Target, an HPt domain-containing protein: MTNSISTENAGTWRLIEPEKVLDMAVNDVEFLTELIDLFSALAPEQIQEIQHAIDSYDAELLSGVAHAFKGMVGNYTQAGPYPLLQSLENDGKSAELEGCRVKFNSLEREVAELLTELETLKTQVSQSL

Starting design, a 63-residue minibinder: SEEFKKKVRSLAFIIAQLSYYIGSRAEKGDDEMLKELVRKLGKAQRILARVVIEDIEERRRAQ

Folding the sequences together gives this model.
Amino acid sequence: MTNSISTENAGTWRLIEPEKVLDMAVNDVEFLTELIDLFSALAPEQIQEIQHAIDSYDAELLSGVAHAFKGMVGNYTQAGPYPLLQSLENDGKSAELEGCRVKFNSLEREVAELLTELETLKTQVSQSL
Amino acid sequence: SEEFKKKVRSLAFIIAQLSYYIGSRAEKGDDEMLKELVRKLGKAQRILARVVIEDIEERRRAQ
Repeated sequence: MTNSISTENAGTWRLIEPEKVLDMAVNDVEFLTELIDLFSALAPEQIQEIQHAIDSYDAELLSGVAHAFKGMVGNYTQAGPYPLLQSLENDGKSAELEGCRVKFNSLEREVAELLTELETLKTQVSQSL
Repeated sequence: SEEFKKKVRSLAFIIAQLSYYIGSRAEKGDDEMLKELVRKLGKAQRILARVVIEDIEERRRAQ
């Protein structure tokens, strides 16, 4: 309702709320762009560490990396990858790693979607008004 | 002010996250990601300083 910049596809945001993401960056567009670039560079490495923890059956590593990455994801969304990371963190804490691979596959898809939405937002704020 | 407190909380959280990743990567040695993290930490600190200074100036104008 409050988009100052219209697109042909209204309601395109499944994971993020642009106004809240701007507020997180204190409405500083340059800073927001830099945070998004940093997240995009860090996310693949965090995903690889989670995969490694699962493959190595390293529950302590799994819970630690999932917890840290959940914090970064939480700057942008409480949906998609966020609950998956919470669940993986809990699996690490309980040392019950059965089912983590299915969650990991879903995590990869949800992080890819988050990155796509963040790139769209970055483009929109750099072109706005 | 409520707007001021919200800004400070957001920046403090970002700074804490950056500090965590800086510490973690510093144990592994230097790389380009560590340099980027340090640069972003500096940016966040400068923005926080600006927010605090603006609040001080607003309070002085009020009395």

The site on the target is mostly helical. Its nonpolar surface includes Met24, Phe31, Leu35, Leu38, Leu42, Ala68, Met72 and the loop residue Val26, and is accompanied by the acidic Asp28, Glu30, Glu34, Glu45 and Glu49. The binder meets it with two helices joined by a loop. All structures and binding effects described here are computed predictions, not laboratory measurements. Each trial makes one substitution in the working design, the best variant up to that point.

## Trial 1: arginine 25 to serine

Arg25, on the binder's first helix, forms a salt bridge with target Glu45. After the change to serine, the binder is predicted to hold the target far more tightly than the starting design does, and this variant becomes the working design. Ser25 has no lasting contact with the target, and binder Tyr21 loses its hydrogen bond to target Gln46. These losses do not explain the gain.

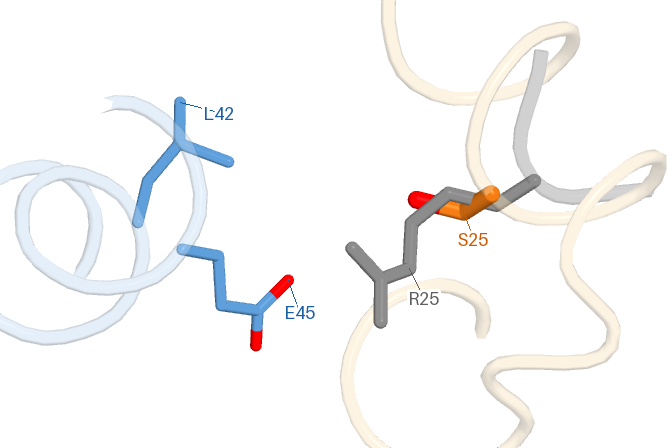
Arginine 25 to serine near target Leu42 and Glu45, with the old side chain in gray, the new one in orange and target residues in blue. Throughout, dashed lines are the polar contacts of just the one model drawn; a bond that most other predictions lack is treated as absent in the text.

## Trial 2: leucine 11 to tyrosine

Binder Leu11, on the first helix, rests against target Val26. Tyrosine is predicted to strongly disfavor complex formation, so leucine stays. The variant cannot be placed reliably on the target. One possible reason is that the ring is too bulky for the space beside the target loop.

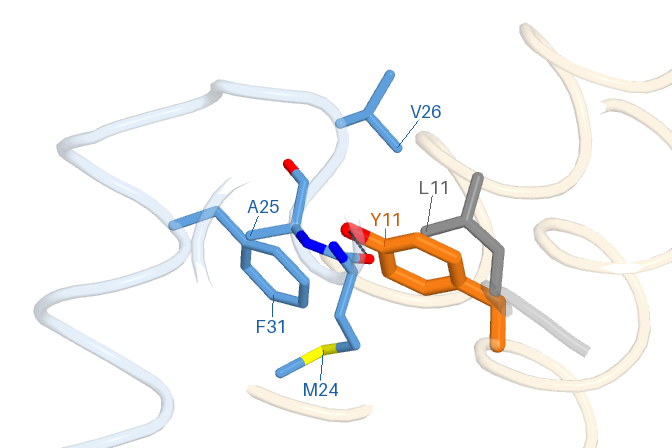
Leucine 11 to tyrosine, with target Met24, Ala25, Val26 and Phe31.

## Trial 3: aspartate 30 to tyrosine

Asp30, in the binder's loop, lies near target Glu45, another negative charge. With tyrosine here, the binder is expected to bind more weakly than the working design, which keeps aspartate. Tyr30 lies against Glu45 and binder Tyr21 regains its hydrogen bond to target Gln46, but binder Lys40 loses contact with target Leu38. Aspartate may support the loop's shape in a way that outweighs any repulsion.

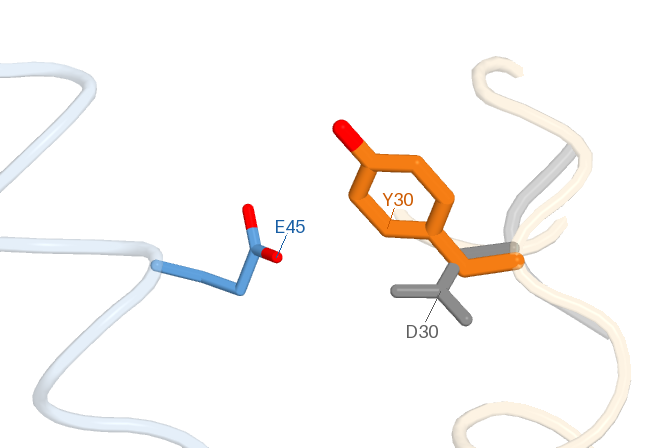
Aspartate 30 to tyrosine, beside target Glu45.

## Trial 4: phenylalanine 13 to arginine

Binder Phe13, on the first helix, only grazes target Gly71 and Asn75. When arginine replaces it, predicted affinity rises, and the substitution is carried forward. Arg13 merely brushes Asn75, so direct contacts do not account for the improvement. A charged side chain may suit the edge of the interface better than a hydrophobic ring.

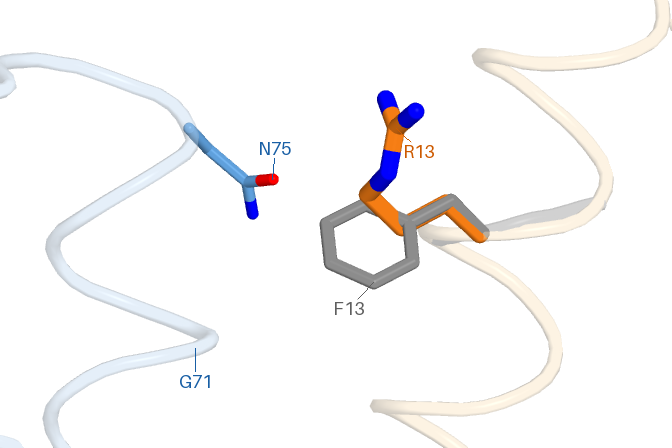
Phenylalanine 13 to arginine, with target Gly71 and Asn75.

## Trial 5: glutamine 17 to alanine

From the binder's first helix, Gln17 hydrogen bonds to target Asn75 and the backbone of Gly71 while resting on Met72. With alanine, computed affinity goes down sharply, and glutamine is retained. Ala17 makes no persistent target contact, although binder Ser10 gains packing against target Met24. A methyl group cannot form the amide's hydrogen bonds or match its reach, which probably explains the drop.

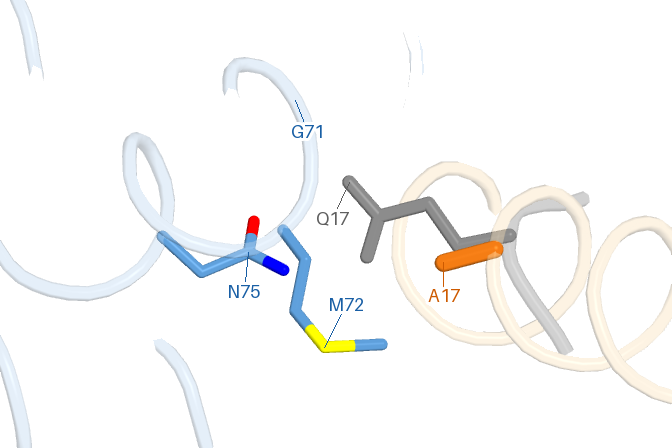
Glutamine 17 to alanine, with target Gly71, Met72 and Asn75.

## Trial 6: lysine 40 to leucine

Lys40, on the binder's second helix, lies against target Glu34 and Leu38. Leucine is predicted to leave the binder more tightly bound, and it joins the working design. Leu40 keeps those contacts and also reaches target Phe31 and Leu35. Target Glu34 gains a salt bridge with binder Arg39 and packing from binder Lys43. Leucine likely fills this largely nonpolar patch better, leaving its basic neighbors to pair with the acid.

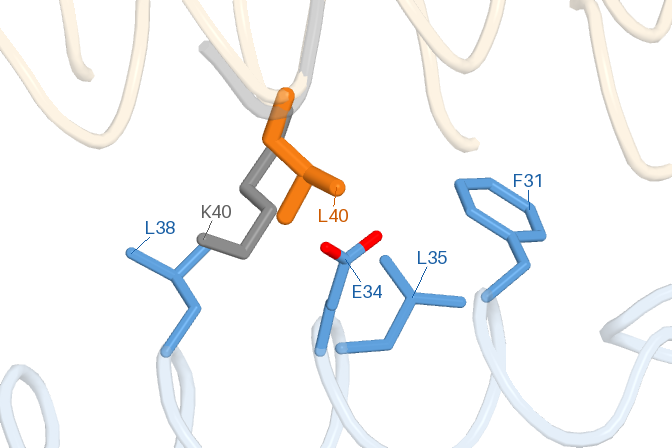
Lysine 40 to leucine, among target Phe31, Glu34, Leu35 and Leu38.

## Trial 7: aspartate 30 to tyrosine in a new background

The working design now carries Arg13 and Leu40, and its Asp30 still sits near target Glu45. After the change to tyrosine, the modelled binder holds the target more loosely, and the substitution is set aside. Tyr30 again meets Glu45, while binder Tyr21 loses a hydrogen bond to the backbone of target Phe69. The side effects differ from those in trial 3, suggesting that the cost arises in the loop itself.

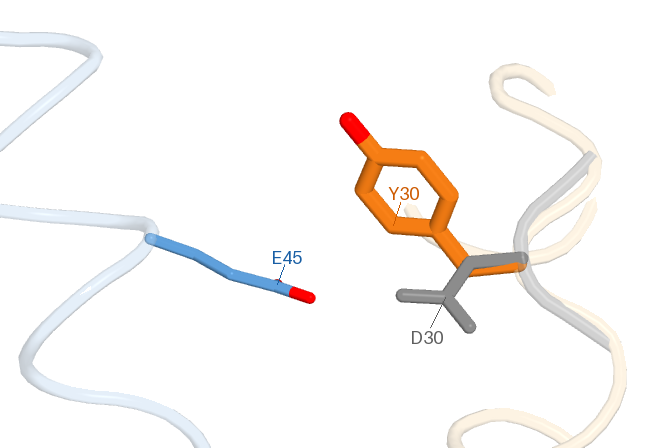
Aspartate 30 to tyrosine, shown with target Glu45.

## Trial 8: isoleucine 47 to methionine

Binder Ile47, on the second helix, touches target Phe31. Methionine is expected to leave complex formation essentially unaffected, and isoleucine stays. Met47 reaches target Val26 and Asp28 as well as Phe31, but binder Arg50 loses its salt bridge to Asp28. The wider packing and the lost charge pair may offset each other.

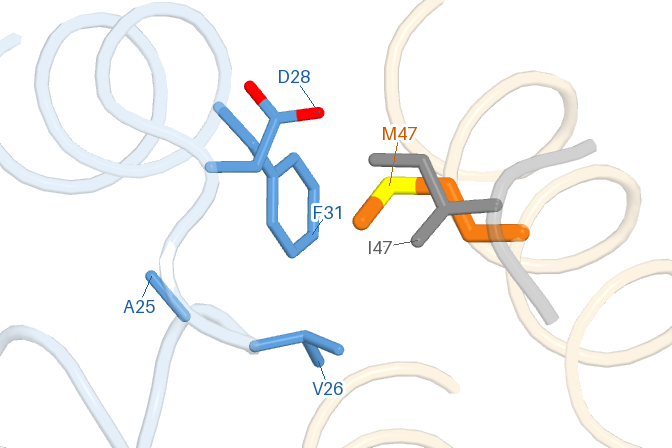
Isoleucine 47 to methionine, with target Ala25, Val26, Asp28 and Phe31.

## Trial 9: tyrosine 21 to phenylalanine

Binder Tyr21, on the first helix, nestles among target Leu42, Gln46, Ala68 and Met72. In the current working design it hydrogen bonds to Gln46 and to the target backbone at Ala68 and Phe69. The phenylalanine variant is predicted to bind about as strongly and is not adopted. Phe21 keeps the packing without the hydrogen bonds, which suggests that the ring matters most. The hydroxyl's bonds may only repay the cost of removing it from water.

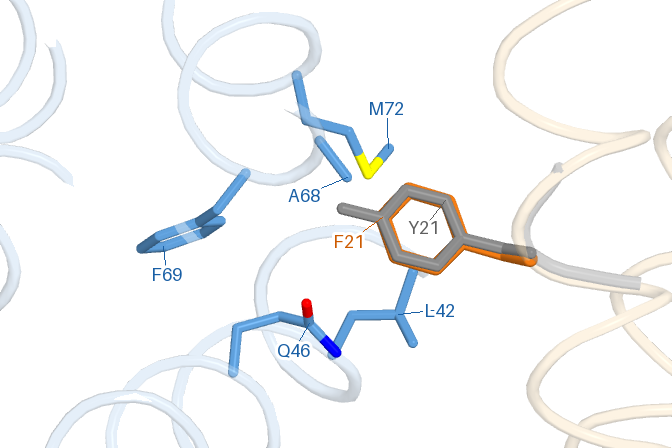
Tyrosine 21 to phenylalanine, among target Leu42, Gln46, Ala68, Phe69 and Met72.

## Trial 10: lysine 5 to arginine

Lys5, early in the binder's first helix, has no sustained contact with the target. When it becomes arginine, computed affinity holds steady, and the working design is unchanged. Arg5 does not engage the target either, so exchanging one positive side chain for another here probably matters little.

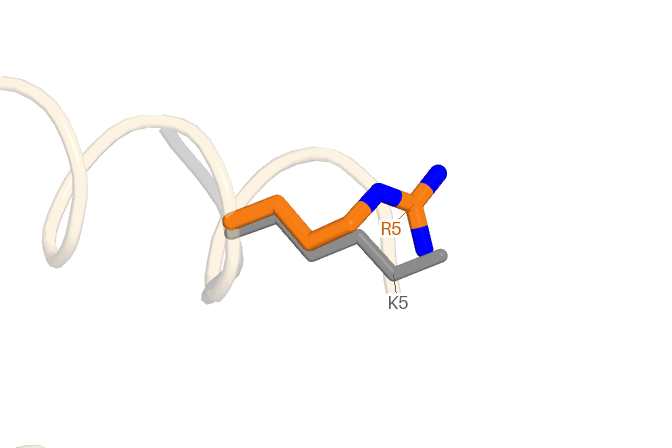
Lysine 5 to arginine, with no target residue near enough to be drawn.

## Trial 11: isoleucine 14 to glutamate

Binder Ile14, on the first helix, sits against target Met24, Phe31 and Leu35. With glutamate, predicted affinity goes down steeply, and isoleucine is kept. No dependable bound arrangement emerges. The likely cause is that a carboxylate would have to shed its water to enter a hydrophobic cluster offering no charged partner.

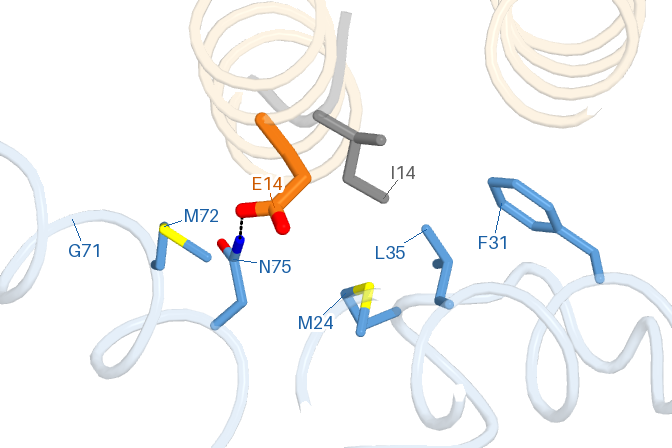
Isoleucine 14 to glutamate, with target Met24, Phe31, Leu35, Gly71, Met72 and Asn75.

## Trial 12: leucine 40 to tyrosine

Binder Leu40 contacts target Phe31, Glu34, Leu35 and Leu38. Tyrosine is expected to leave the binder far less tightly bound, so leucine remains. Tyr40 touches Glu34 and Leu38 but misses Phe31 and Leu35, while binder Lys28 gains a salt bridge with target Glu45. The rigid ring probably cannot settle into the nonpolar recess that leucine fills.

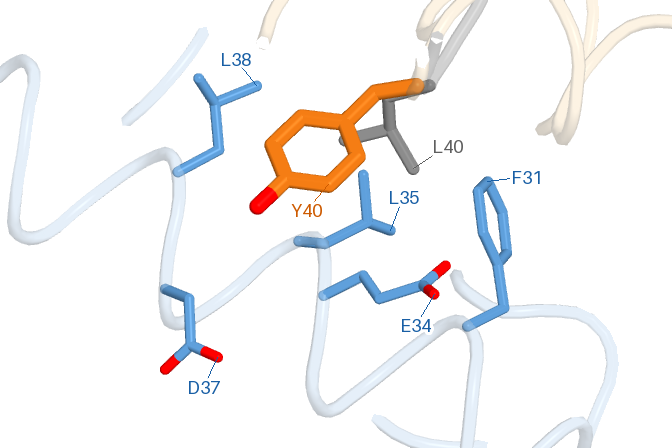
Leucine 40 to tyrosine, with target Phe31, Glu34, Leu35, Asp37 and Leu38.

## Trial 13: aspartate 30 to alanine

This substitution removes the charge of binder Asp30, near target Glu45, without adding bulk. Afterward the binder is predicted to hold the target far more loosely than the working design does, and aspartate stays. The bound position is too uncertain for contacts to explain the result. Since both small and large replacements fare worse, the loop may depend on aspartate itself, a residue that often stabilizes turns and helix starts.

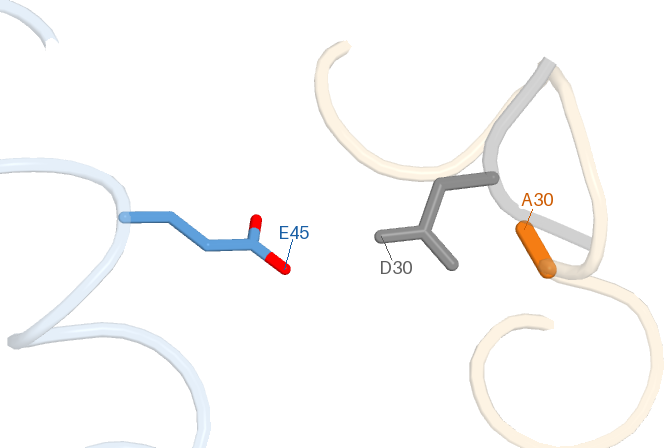
Aspartate 30 to alanine, beside target Glu45.

## Trial 14: leucine 37 to aspartate

Binder Leu37, on the second helix, leans on target Leu38. Aspartate is computed to disfavor complex formation strongly and is not kept. The binder sits differently on the target, with Asp37 close to the negative charge of target Glu45. Losing a hydrophobic contact and bringing an acid to an acidic surface probably both contribute.

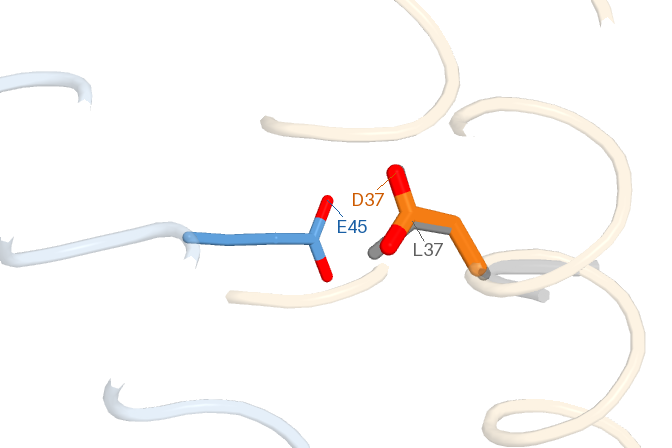
Leucine 37 to aspartate near target Glu45, with the old binder superimposed on the new pose.

## Trial 15: glutamine 17 to serine

Binder Gln17 spans target Gly71, Met72 and Asn75. The serine variant is predicted to bind more weakly than the working design, which keeps glutamine. Ser17 only skims those residues. Binder Ser10 loses its hydrogen bond to the backbone of target Met24, and binder Leu11 and Leu40 part from target Phe31 and Leu35, respectively, although binder Lys28 gains a salt bridge with target Glu45. Serine is polar but appears too short to anchor this part of the helix.

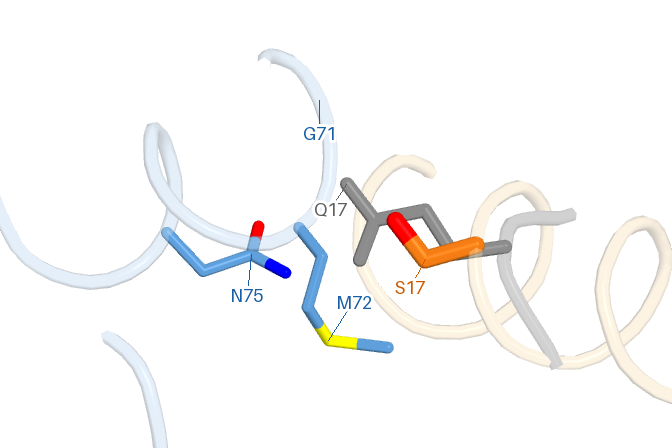
Glutamine 17 to serine, with target Gly71, Met72 and Asn75.

## Trial 16: lysine 6 to leucine

Binder Lys6, on the first helix, makes only glancing contact with target Asp23. When leucine takes its place, modelled affinity stays about level, and lysine is retained. Leu6 has no stable target contact, and the salt bridge between binder Arg50 and target Asp28 disappears. Neither position 6 nor that bridge seems to contribute much.

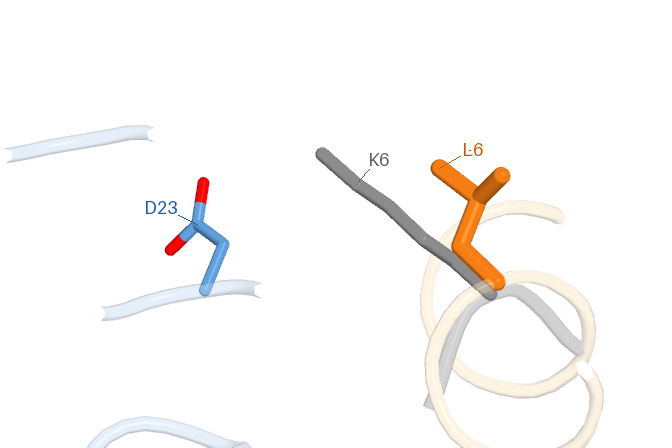
Lysine 6 to leucine, near target Asp23.

## Trial 17: glutamine 17 to asparagine

Asparagine shortens the side chain with which binder Gln17 reaches target Gly71, Met72 and Asn75. Under this substitution, predicted affinity holds steady, and glutamine stays. Asn17 keeps the Met72 contact and the hydrogen bond to Asn75, but not the bond to Gly71. Binder Leu11, Leu40 and Lys43 lose packing against target Phe31, Leu35 and Glu34, respectively. Set beside alanine and serine, this suggests that an amide reaching Met72 and Asn75 is sufficient.

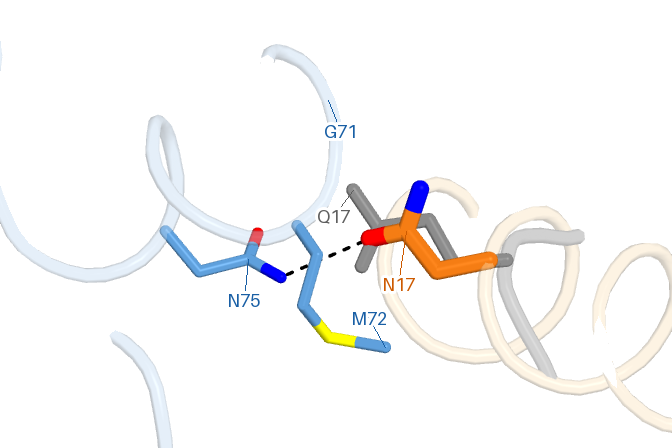
Glutamine 17 to asparagine, with target Gly71, Met72 and Asn75.

## Trial 18: leucine 40 to methionine

Binder Leu40 lies among target Phe31, Glu34, Leu35 and Leu38. Methionine is expected to leave the binder about as tightly bound, and leucine is kept. Met40 gives up Leu38 but retains the other contacts. Leucine and methionine both reach Phe31 and Leu35, whereas lysine and tyrosine do not, so those contacts probably matter most here.

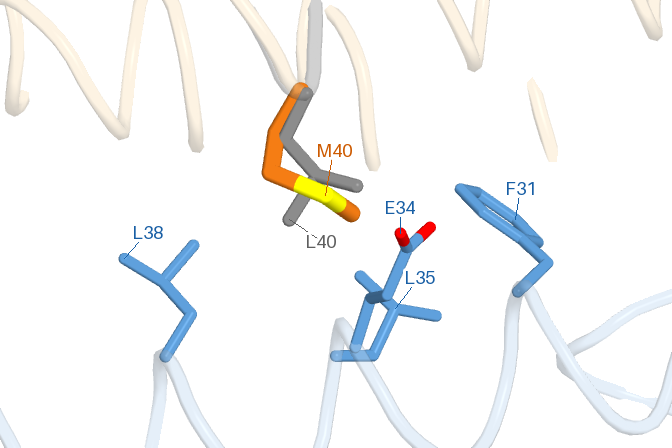
Leucine 40 to methionine, among target Phe31, Glu34, Leu35 and Leu38.

## The best design and what the target favors

The best design overall combines arginine 25 to serine, phenylalanine 13 to arginine and lysine 40 to leucine. It is predicted to bind far more strongly than the starting design, and its interface is modelled with confidence.

Final sequence: SEEFKKKVRSLARIIAQLSYYIGSSAEKGDDEMLKELVRLLGKAQRILARVVIEDIEERRRAQ

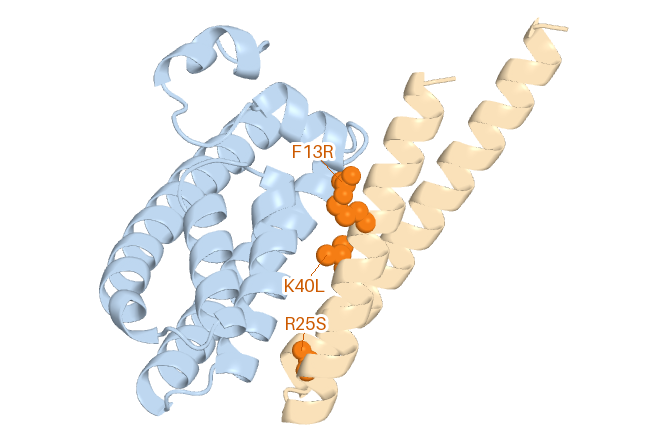
The whole final complex, with the target in pale blue, the binder in pale orange and the side chains that differ from the start as orange spheres.

The predictions favor a nonpolar core at binder positions 11, 14, 37 and 40, covering target Met24, Val26, Phe31, Leu35 and Leu38. Leucine suits positions 11 and 37, isoleucine suits 14, and leucine or methionine suits 40. Tyrosine at 11 or 40 and an acid at 14 or 37 are strongly disfavored. Beside this core, position 17 does best with an amide that reaches target Met72 and Asn75, and poorly with alanine or serine. Position 21 accepts tyrosine or phenylalanine, and position 47 isoleucine or methionine.

Around the edge, basic binder residues pair with the target's acids, but charge matching alone is a poor guide. The predictions prefer serine to a salt-bridging arginine at binder position 25, and arginine to phenylalanine at 13 despite little contact. They also favor keeping Asp30 in the binder's loop over tyrosine or alanine, even with target Glu45 close by.